Target: DUF4440 domain-containing protein from Pseudooceanicola (the sequence may be one domain of it): MLETIEKTLWARERDLWTGAIECCAERIAPFCLMAFPGAGILRGKEIIEGLKSAPRWYAVKMSGQKVSEHHGAAVLAYRAEARRPRDDEPYNCLCTSCWVVRRGSWQMIQHHQTPEAMLAEMPAPDMLAGLGAAMAASA
Starting binder, a minibinder of 84 residues: NDLDLSGKDLTEEQFAAFLILYRNFMYYQKNGTLPYRYSSSGGSDDEDLKEFEEDAKIAAKMKKHLTPEQKKELKELVEEYKKQ

Predicted complex (target, then binder):
Amino acid sequence: MLETIEKTLWARERDLWTGAIECCAERIAPFCLMAFPGAGILRGKEIIEGLKSAPRWYAVKMSGQKVSEHHGAAVLAYRAEARRPRDDEPYNCLCTSCWVVRRGSWQMIQHHQTPEAMLAEMPAPDMLAGLGAAMAASA
Amino acid sequence: NDLDLSGKDLTEEQFAAFLILYRNFMYYQKNGTLPYRYSSSGGSDDEDLKEFEEDAKIAAKMKKHLTPEQKKELKELVEEYKKQ
Repeated sequence: MLETIEKTLWARERDLWTGAIECCAERIAPFCLMAFPGAGILRGKEIIEGLKSAPRWYAVKMSGQKVSEHHGAAVLAYRAEARRPRDDEPYNCLCTSCWVVRRGSWQMIQHHQTPEAMLAEMPAPDMLAGLGAAMAASA
Repeated sequence: NDLDLSGKDLTEEQFAAFLILYRNFMYYQKNGTLPYRYSSSGGSDDEDLKEFEEDAKIAAKMKKHLTPEQKKELKELVEEYKKQ
């Protein structure tokens, strides 16, 4: 079961980058939320409109893939390296997505991109810094 | 909505999706509460229950299209779930 789910979801995730917009529209839930570095937070139809207004990626390389499934929600995390015709450099980001089974098929309900260039300039998250201090004190 | 199974057996992908829906149904039967998957719809409790009920109807349709091997796998999943 888990192996089949992982194969399916990684194929669906790749299709969101390089696949036809019609397939994306069928697989994005009407209440899906996505956060993009330029476009901000988009919901449902706004996501589809955004996909129509931007050039499609012709290639994506995924690495560091991890999956966690609990109570019918499957979370994917990965690094993406994506390319499109007019860009000299690939776009690199860390991603998360959440997929659920809805009406008998997998639909995406969440996607997030954090560009690696932005990560290089950001301070460490306060939550992780606080966790590190707490764990050191308890040791 | 218009899941057309027209006398066809479930594909491997459809069967995996069916197992997720069926496990969600078993979770609800055991615990009396909806799985976390349905709290993510952003609706009221009533809307969450309606979403779950629609998936249950779809699972019932899909169950009619299991192969003998898929029925065996479902039985094993049910038995394993009951041990938890």
The structures and the binding outcomes below are all computed; none of them has been measured.

Problem: Can I order E12D, E13D and E51P together without worrying about losing binding?

Solution: No, binding likely drops, and the predicted fall is large. In the starting design, Glu12 and Glu13 sit on the binder's helix 1. Glu12 hydrogen-bonds to the target's Thr4, while Glu13 rests on Thr8 and forms a salt bridge with Arg12. Glu51, on helix 2, pairs with the target's Arg102. The model can't place the changed binder reliably, so there are no new contacts to compare. One plausible reason is that proline disturbs helix 2, but the three swaps come together and none can be singled out. The starting design remains the running best.

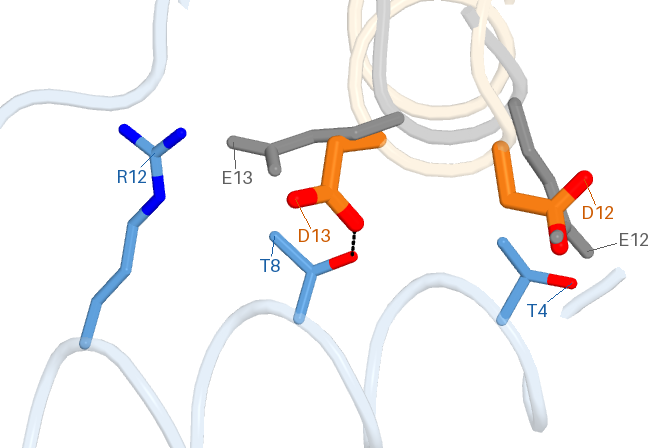
Close-up of E12D and E13D near the target's Thr4, Thr8 and Arg12, with old side chains in gray, new ones in orange and target residues in blue. Only one of the repeated predictions is pictured each time, with dashes for its possible hydrogen bonds; a bond that most other predictions lack is treated as absent in the text.

Problem: Quick question: do A16G, L21G, N24I and R37K make the binder bind the target better?

Solution: No, it is predicted to bind far worse. On helix 1, Ala16 rests on the target's Thr4, Leu21 covers Val101, and Asn24 only grazes His71 and Gly72. In the loop that follows, Arg37 lies against Gly72 and Val100 and hydrogen-bonds to the backbone of Val101, with the like-charged Arg102 close by. No trustworthy pose comes back for the variant. Two glycines probably cost helix 1 both contact surface and stiffness, though the step can't separate them from the other swaps. Nothing is carried forward.

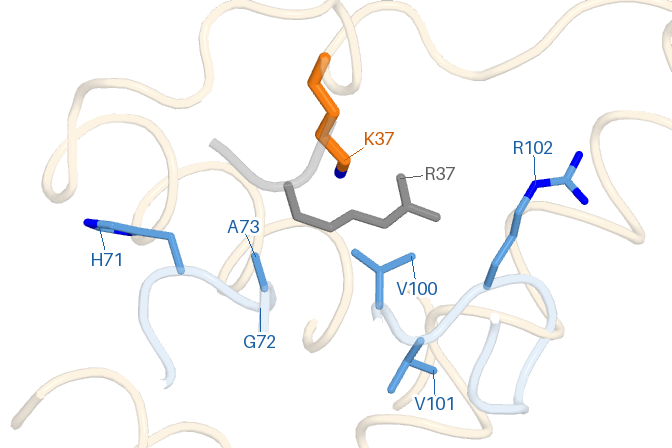
Close-up of R37K, with the variant laid onto the earlier design's pose, near the target's His71, Gly72, Ala73, Val100, Val101 and Arg102.

Problem: Is A16S harmful or helpful to the complex with the target?

Solution: Helpful, according to the prediction. Ala16 on helix 1 touches only the target's Thr4. Ser16 keeps that contact, reaches Ile5 as well, and hydrogen-bonds to Thr8 and Trp106. The likely reason is that serine adds a small polar group where the target can bond with it. Elsewhere, Glu13 now also rests on Arg12 and Arg23 on Met1, while the salt bridge from Glu51 to Arg102 is lost. This is a single swap, so the gain belongs to it. A16S joins the running best.

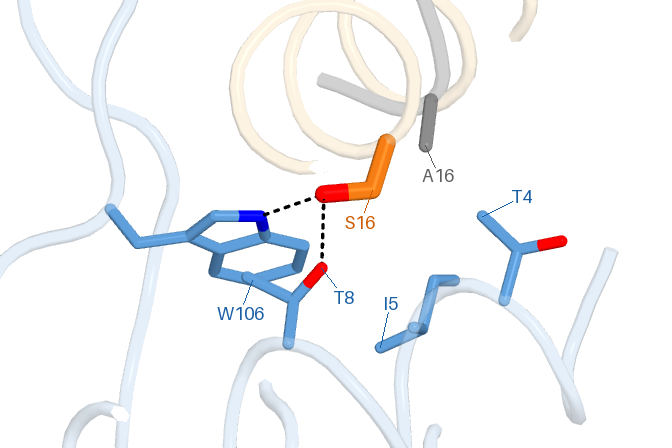
Close-up of A16S near the target's Thr4, Ile5, Thr8 and Trp106.

Problem: If you tried E12G, E51P and E73L in the binder, what outcome for binding would you anticipate?

Solution: A decline, and a large one by prediction. All three glutamates make only slight contact in the running best: Glu12 with the target's Thr4 and Thr8, Glu51 with Arg102, and Glu73, on helix 3, with Met1 and Thr4. Gly12 still grazes the same two threonines, while Pro51 and Leu73 have no steady contact. Such small losses don't account for so large a drop. Glycine and proline both tend to weaken helices, which may matter more here, but the step can't divide the blame. The running best stays as it was.

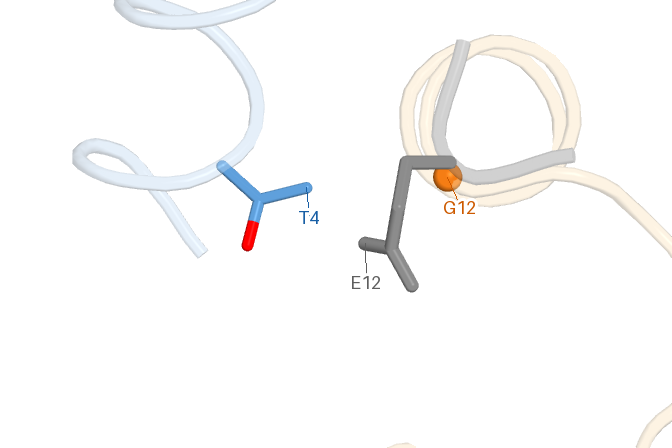
Close-up of E12G near the target's Thr4.

Problem: Can I order R37N without worrying about losing binding?

Solution: No, binding likely drops. Arg37, in the loop after helix 1, lies against the target's Val100 and hydrogen-bonds to the backbone of Val101. Asn37 merely brushes His71 and Val101, and the neighboring Tyr36 lets go of His71. Glu51 regains its salt bridge with Arg102 and Ile58 reaches Gly104, yet the modelled binding is still weaker. A fair inference is that the shorter, polar asparagine gives Val100 too little to rest against. The swap is dropped.

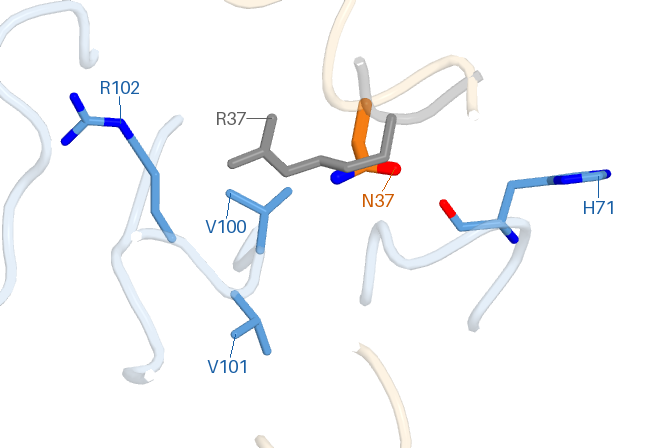
Close-up of R37N near the target's His71, Val100, Val101 and Arg102.

Problem: Quick question: do E13K, A17M, L19A and L21F make the binder bind the target better?

Solution: No, it binds much worse in the prediction. All four positions are on helix 1. Glu13 rests on the target's Thr8 and Arg12 and pairs with Arg12; Ala17 and Leu21 both touch Val101; Leu19 covers Met1. The variant has no dependable pose, so its own contacts are unknown. Lys13 would set positive charge opposite Arg12, which should repel rather than attract, but the other three swaps may share the harm. The running best is unchanged.

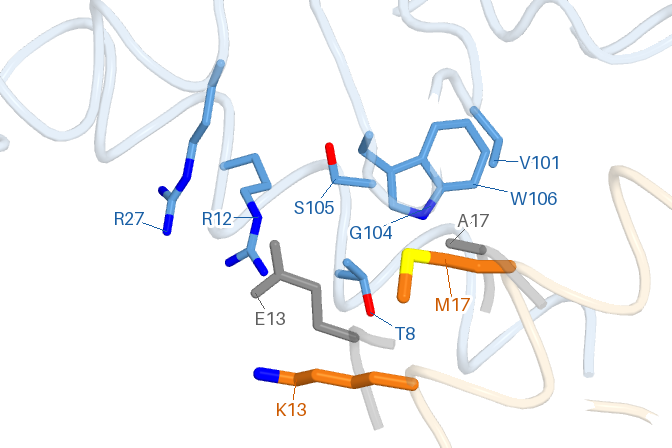
Close-up of E13K and A17M near the target's Thr8, Arg12, Arg27, Val101, Gly104, Ser105 and Trp106.

Problem: Are I20N, Y36E, R37K and E51Y harmful or helpful to the complex with the target?

Solution: Harmful, and severely so by prediction. Ile20, on helix 1, is the binder's busiest greasy contact, touching the target's Met1, Ile5, Gly72, Val101 and Trp106. In the loop, Tyr36 rests on His71, and Arg37 holds Val100 and the backbone of Val101. Glu51, on helix 2, just grazes Arg102. The model again fails to settle on a pose. Polar Asn20 is probably a poor match for such a greasy patch, though four swaps at once leave its share unproven. None is kept.

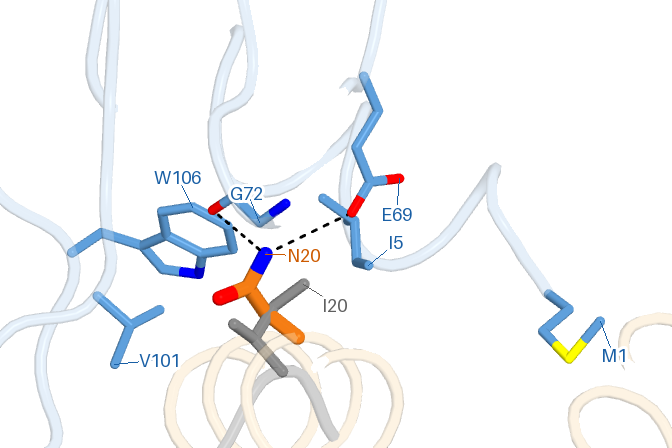
Close-up of I20N near the target's Met1, Ile5, Glu69, Gly72, Val101 and Trp106.

Problem: If you tried L19E, R23L and D55N in the binder, what outcome for binding would you anticipate?

Solution: A steep decline, as computed. On helix 1, Leu19 covers the target's Met1, and Arg23 touches Met1 while forming a salt bridge with Glu69. On helix 2, Asp55 hydrogen-bonds to the backbone of Arg103. The variant's placement is too uncertain to read. What can be said from chemistry is that Leu23 has no charge with which to pair with Glu69. How much that costs, next to the other two swaps, stays open. The running best is kept.

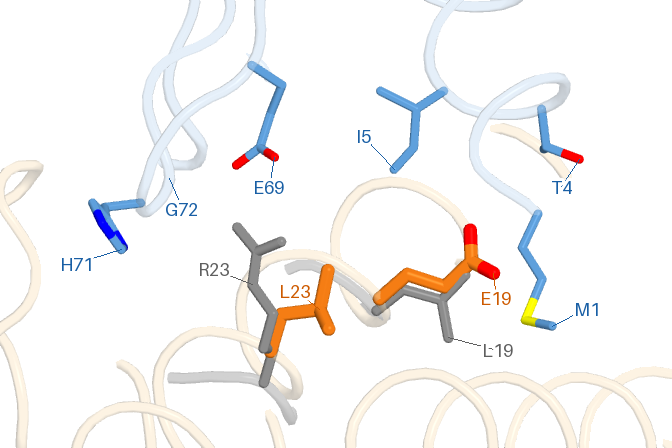
Close-up of L19E and R23L near the target's Met1, Thr4, Ile5, Glu69, His71 and Gly72.

Problem: Can I order E12A, L21Q and R37Y together without worrying about losing binding?

Solution: No, binding likely drops. Here the pose is readable. Ala12 grazes the target's Thr4 but no longer Thr8. Gln21 only skims Val101, which Leu21 had covered. Tyr37 gives up the hydrogen bond to the backbone of Val101 but keeps Val100 and adds Gly72 and Ala73. Ala17 gains Ser105, and Glu51 and Glu54 gain salt bridges with Arg102 and Arg103; Tyr36 loses His71. Polar glutamine probably suits Val101 less well than leucine does, but the step doesn't isolate it. Nothing carries over.

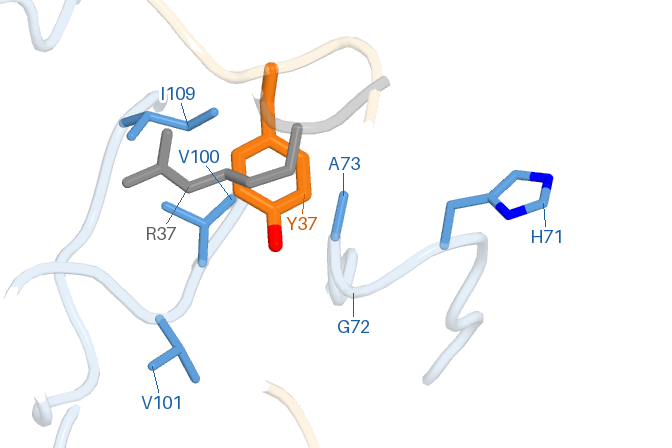
Close-up of R37Y, with the old binder laid onto the new pose, near the target's His71, Gly72, Ala73, Val100, Val101 and Ile109.

Problem: Quick question: do E13D, I20V, R37V and T67S make the binder bind the target better?

Solution: Yes, binding goes up in the prediction. Asp13 keeps the salt bridge with the target's Arg12 and the contact with Thr8. Val20 still touches Met1, Ile5, Val101 and Trp106, losing only Gly72. Val37 trades Arg37's hold on Val100 and the backbone of Val101 for Gly72 and Ala73. Residue 67, in the loop before helix 3, has no steady contact before or after. Glu12 now reaches Lys7, and Glu51 pairs with Arg102 and Arg103. Those added charge pairs may help, but credit can't be assigned among the four swaps. All four join the running best.

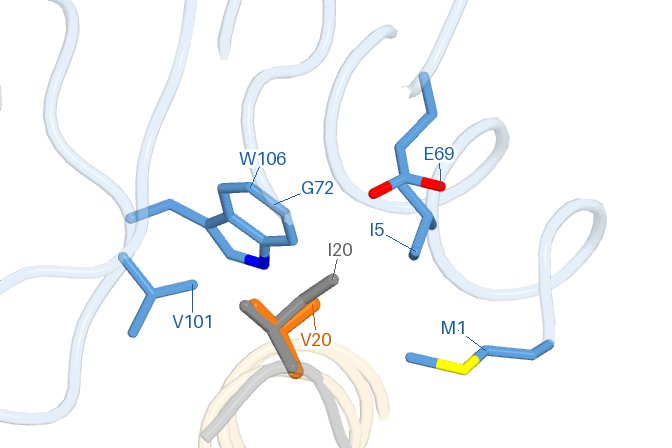
Close-up of I20V near the target's Met1, Ile5, Glu69, Gly72, Val101 and Trp106.

Problem: Is D55E harmful or helpful to the complex with the target?

Solution: Harmful, with a large predicted loss. The side chain of Asp55, on helix 2, hydrogen-bonds to the target's backbone at Arg103 and Gly104. Glu55 keeps only the bond at Arg103. Val37 also loses Gly72, and Ile58 loses Gly104. The charge is the same, so the extra length of glutamate is the likely trouble, although the drop looks bigger than these lost contacts suggest. Because this swap is alone, the loss is its own. Asp55 stays.

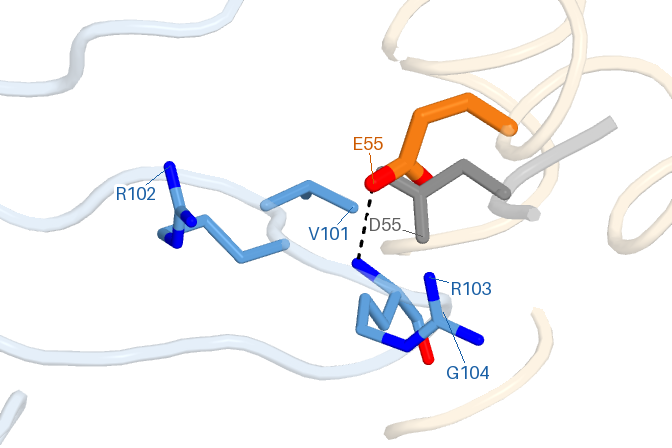
Close-up of D55E near the target's Val101, Arg102, Arg103 and Gly104.

Problem: If you tried Y36P, S39I and H65K in the binder, what outcome for binding would you anticipate?

Solution: An improvement, by prediction. Tyr36 has no steady contact in the running best, whereas Pro36 rests on the target's His71. Ile39, in the same loop, and Lys65, at the end of helix 2, touch nothing steadily, just like the residues they replace. Near the binder's start, Asp2 gains a salt bridge with Arg12 and a backbone hydrogen bond to Glu26, despite the like charge there. Val37 loses Ala73 and Glu51 loses Arg102. Proline's rigidity may steady the loop, but the gain belongs to the set. All three swaps are carried forward.

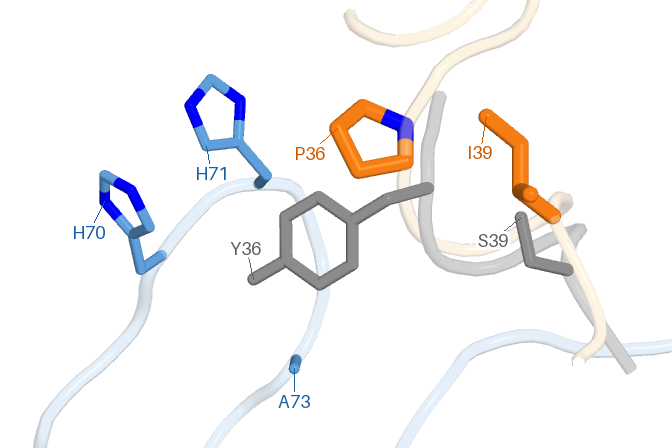
Close-up of Y36P and S39I near the target's His70, His71 and Ala73.

Problem: Can I order L3Q, E12Q, A17T and L21M together without worrying about losing binding?

Solution: No, binding likely drops, even though the model shows many new contacts. Gln3 swaps Leu3's contact with the target's Gly104 for a hydrogen bond to the backbone of Arg103. Gln12 bonds to Thr8 and the backbone of Thr4. Thr17 and Met21 keep Val101 and add Gly104, with Thr17 also reaching Ser105 and Trp106. On the other side, uncharged Gln12 can't keep Glu12's salt bridge with Lys7, and Asp2 loses Glu26 and Arg27. Losing charge pairs may outweigh the gains, but the contacts don't settle it. The running best stands.

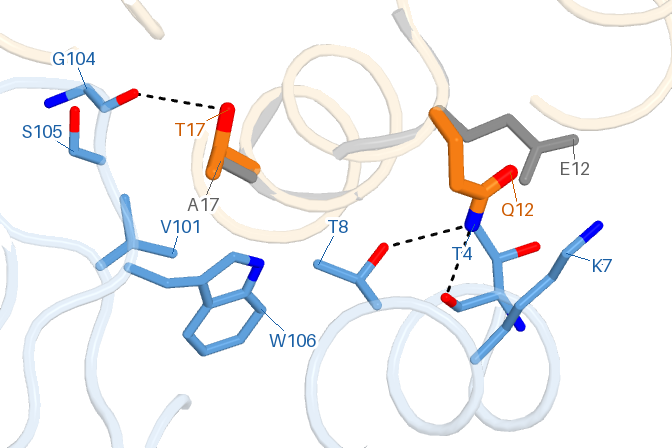
Close-up of E12Q and A17T near the target's Thr4, Lys7, Thr8, Val101, Gly104, Ser105 and Trp106.

Problem: Quick question: do D2E, R23E, G43S and L77F make the binder bind the target better?

Solution: No, it is predicted to bind far worse. Asp2 pairs with the target's Arg12 and Arg27, but Glu2 has no steady contact. Arg23 pairs with Glu69; Glu23 puts negative charge beside negative charge, the likeliest source of harm. On helix 3, Phe77 leaves Met1 for Leu2. Residue 43, in a loop, touches nothing steadily either way. Ser16 loses Thr4, and Leu19 and Val20 lose Met1. The swaps aren't separated, and none is kept.

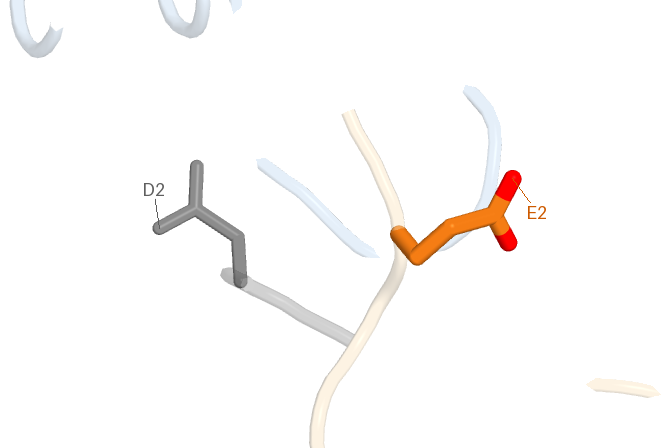
Close-up of D2E, with the old binder laid onto the new pose and no target residue close enough to be drawn.

Problem: Is L3I harmful or helpful to the complex with the target?

Solution: Neither; it is roughly neutral in the prediction. Leu3, near the binder's start, rests on the target's Gly104, and Ile3 does the same. That fits two greasy side chains of equal size. Around it, Glu51 regains Arg102, while Asp2 loses its salt bridge with Arg12 and its contacts at Glu26. With no gain to show, the swap isn't adopted, and Leu3 stays in the running best.

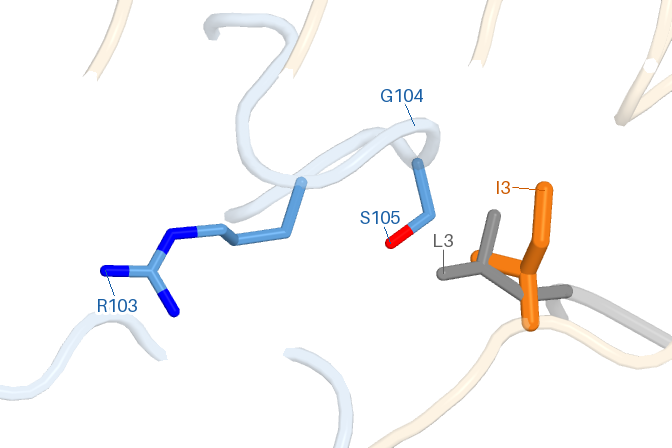
Close-up of L3I near the target's Arg103, Gly104 and Ser105.

Problem: If you tried N1G, L21I, E54Y and I58Y in the binder, what outcome for binding would you anticipate?

Solution: A sharp decline, as modelled. Gly1 loses Asn1's slight touch on the target's Glu26, and Ile21 still covers Val101. On helix 2, Tyr54 now rests on Arg103, while Tyr58 keeps Gly104 but gives up Arg103. Tyr27 gains His71, and Asp2 loses Arg12 and Glu26. These trades don't explain so large a drop. Two bulky tyrosines may crowd helix 2 against the target, but that is a guess the step can't test. The running best holds.

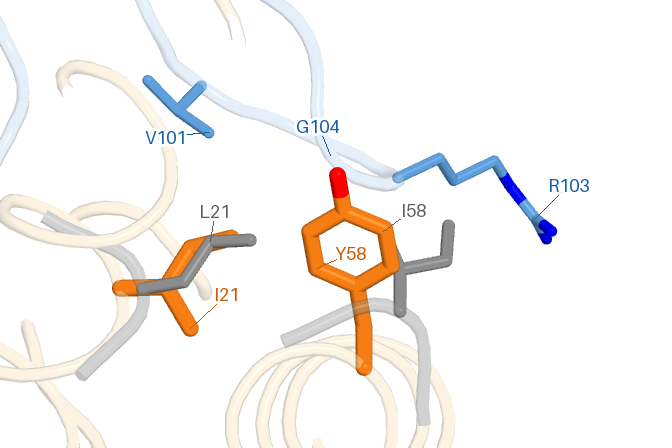
Close-up of L21I and I58Y near the target's Val101, Arg103 and Gly104.

Problem: Can I order D13L without worrying about losing binding?

Solution: No, binding likely drops. Asp13 on helix 1 touches the target's Thr8 and forms a salt bridge with Arg12. Leu13 leaves Thr8 and rests on Arg12 and Trp106 instead. Asp2 gains Ser105 but loses Glu26 and Arg27. The probable reason is that leucine can't answer Arg12's charge. It is a single swap, so the predicted loss follows from it, and Asp13 stays.

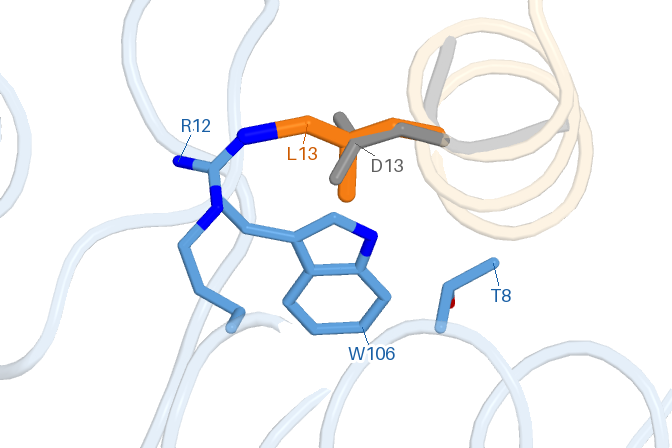
Close-up of D13L near the target's Thr8, Arg12 and Trp106.

The overall best is therefore the design that took in A16S, then E13D, I20V, R37V and T67S, then Y36P, S39I and H65K. Its predicted binding is far better than the starting design's. Final binder: NDLDLSGKDLTEDQFSAFLVLYRNFMYYQKNGTLPPVYISSGGSDDEDLKEFEEDAKIAAKMKKKLSPEQKKELKELVEEYKKQ

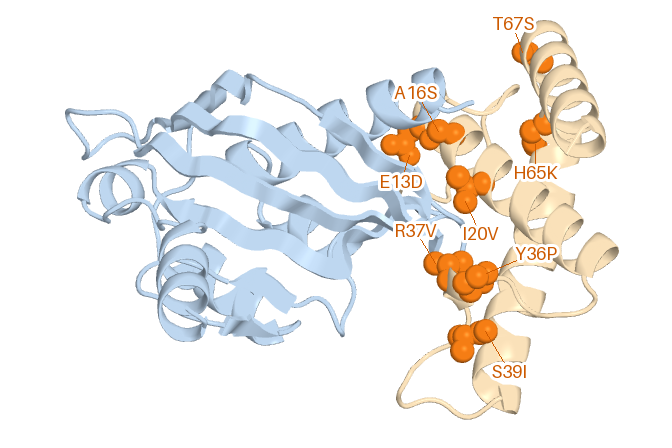
The whole final complex, with the target in pale blue, the binder in pale orange, and the side chains that differ from the start as orange spheres.

What does this target want from a binder? The predictions favor a helix 1 that is greasy along one side and charged at chosen points. Position 20 calls for a branched greasy residue, isoleucine or valine, against Met1, Ile5, Val101 and Trp106. Leucines at 19 and 21 cover Met1 and Val101; every replacement tried there sits in a losing set, so the preference is likely but not isolated. Position 16 wants serine, the clearest single gain. Position 13 wants a negative charge facing Arg12, and position 23 probably a positive one facing Glu69.

On helix 2, position 55 wants aspartate specifically, since even glutamate is predicted to cost a great deal. Glu51 can pair with Arg102 or Arg103, and Ile58 rests beside them. In the loop, proline at 36 and valine at 37 belong to improving sets, while asparagine at 37 loses on its own. Near the binder's start, Asp2 can meet Arg12 and Arg27, and position 3 accepts leucine or isoleucine.

The predictions advise against removing or reversing the charges that face Arg12 and Glu69, and against polar residues in the greasy patch. They also give reason for caution with glycine or proline inside the helices, though those swaps never appear alone. Finally, counting contacts isn't enough: some variants gain several and are still predicted to bind worse.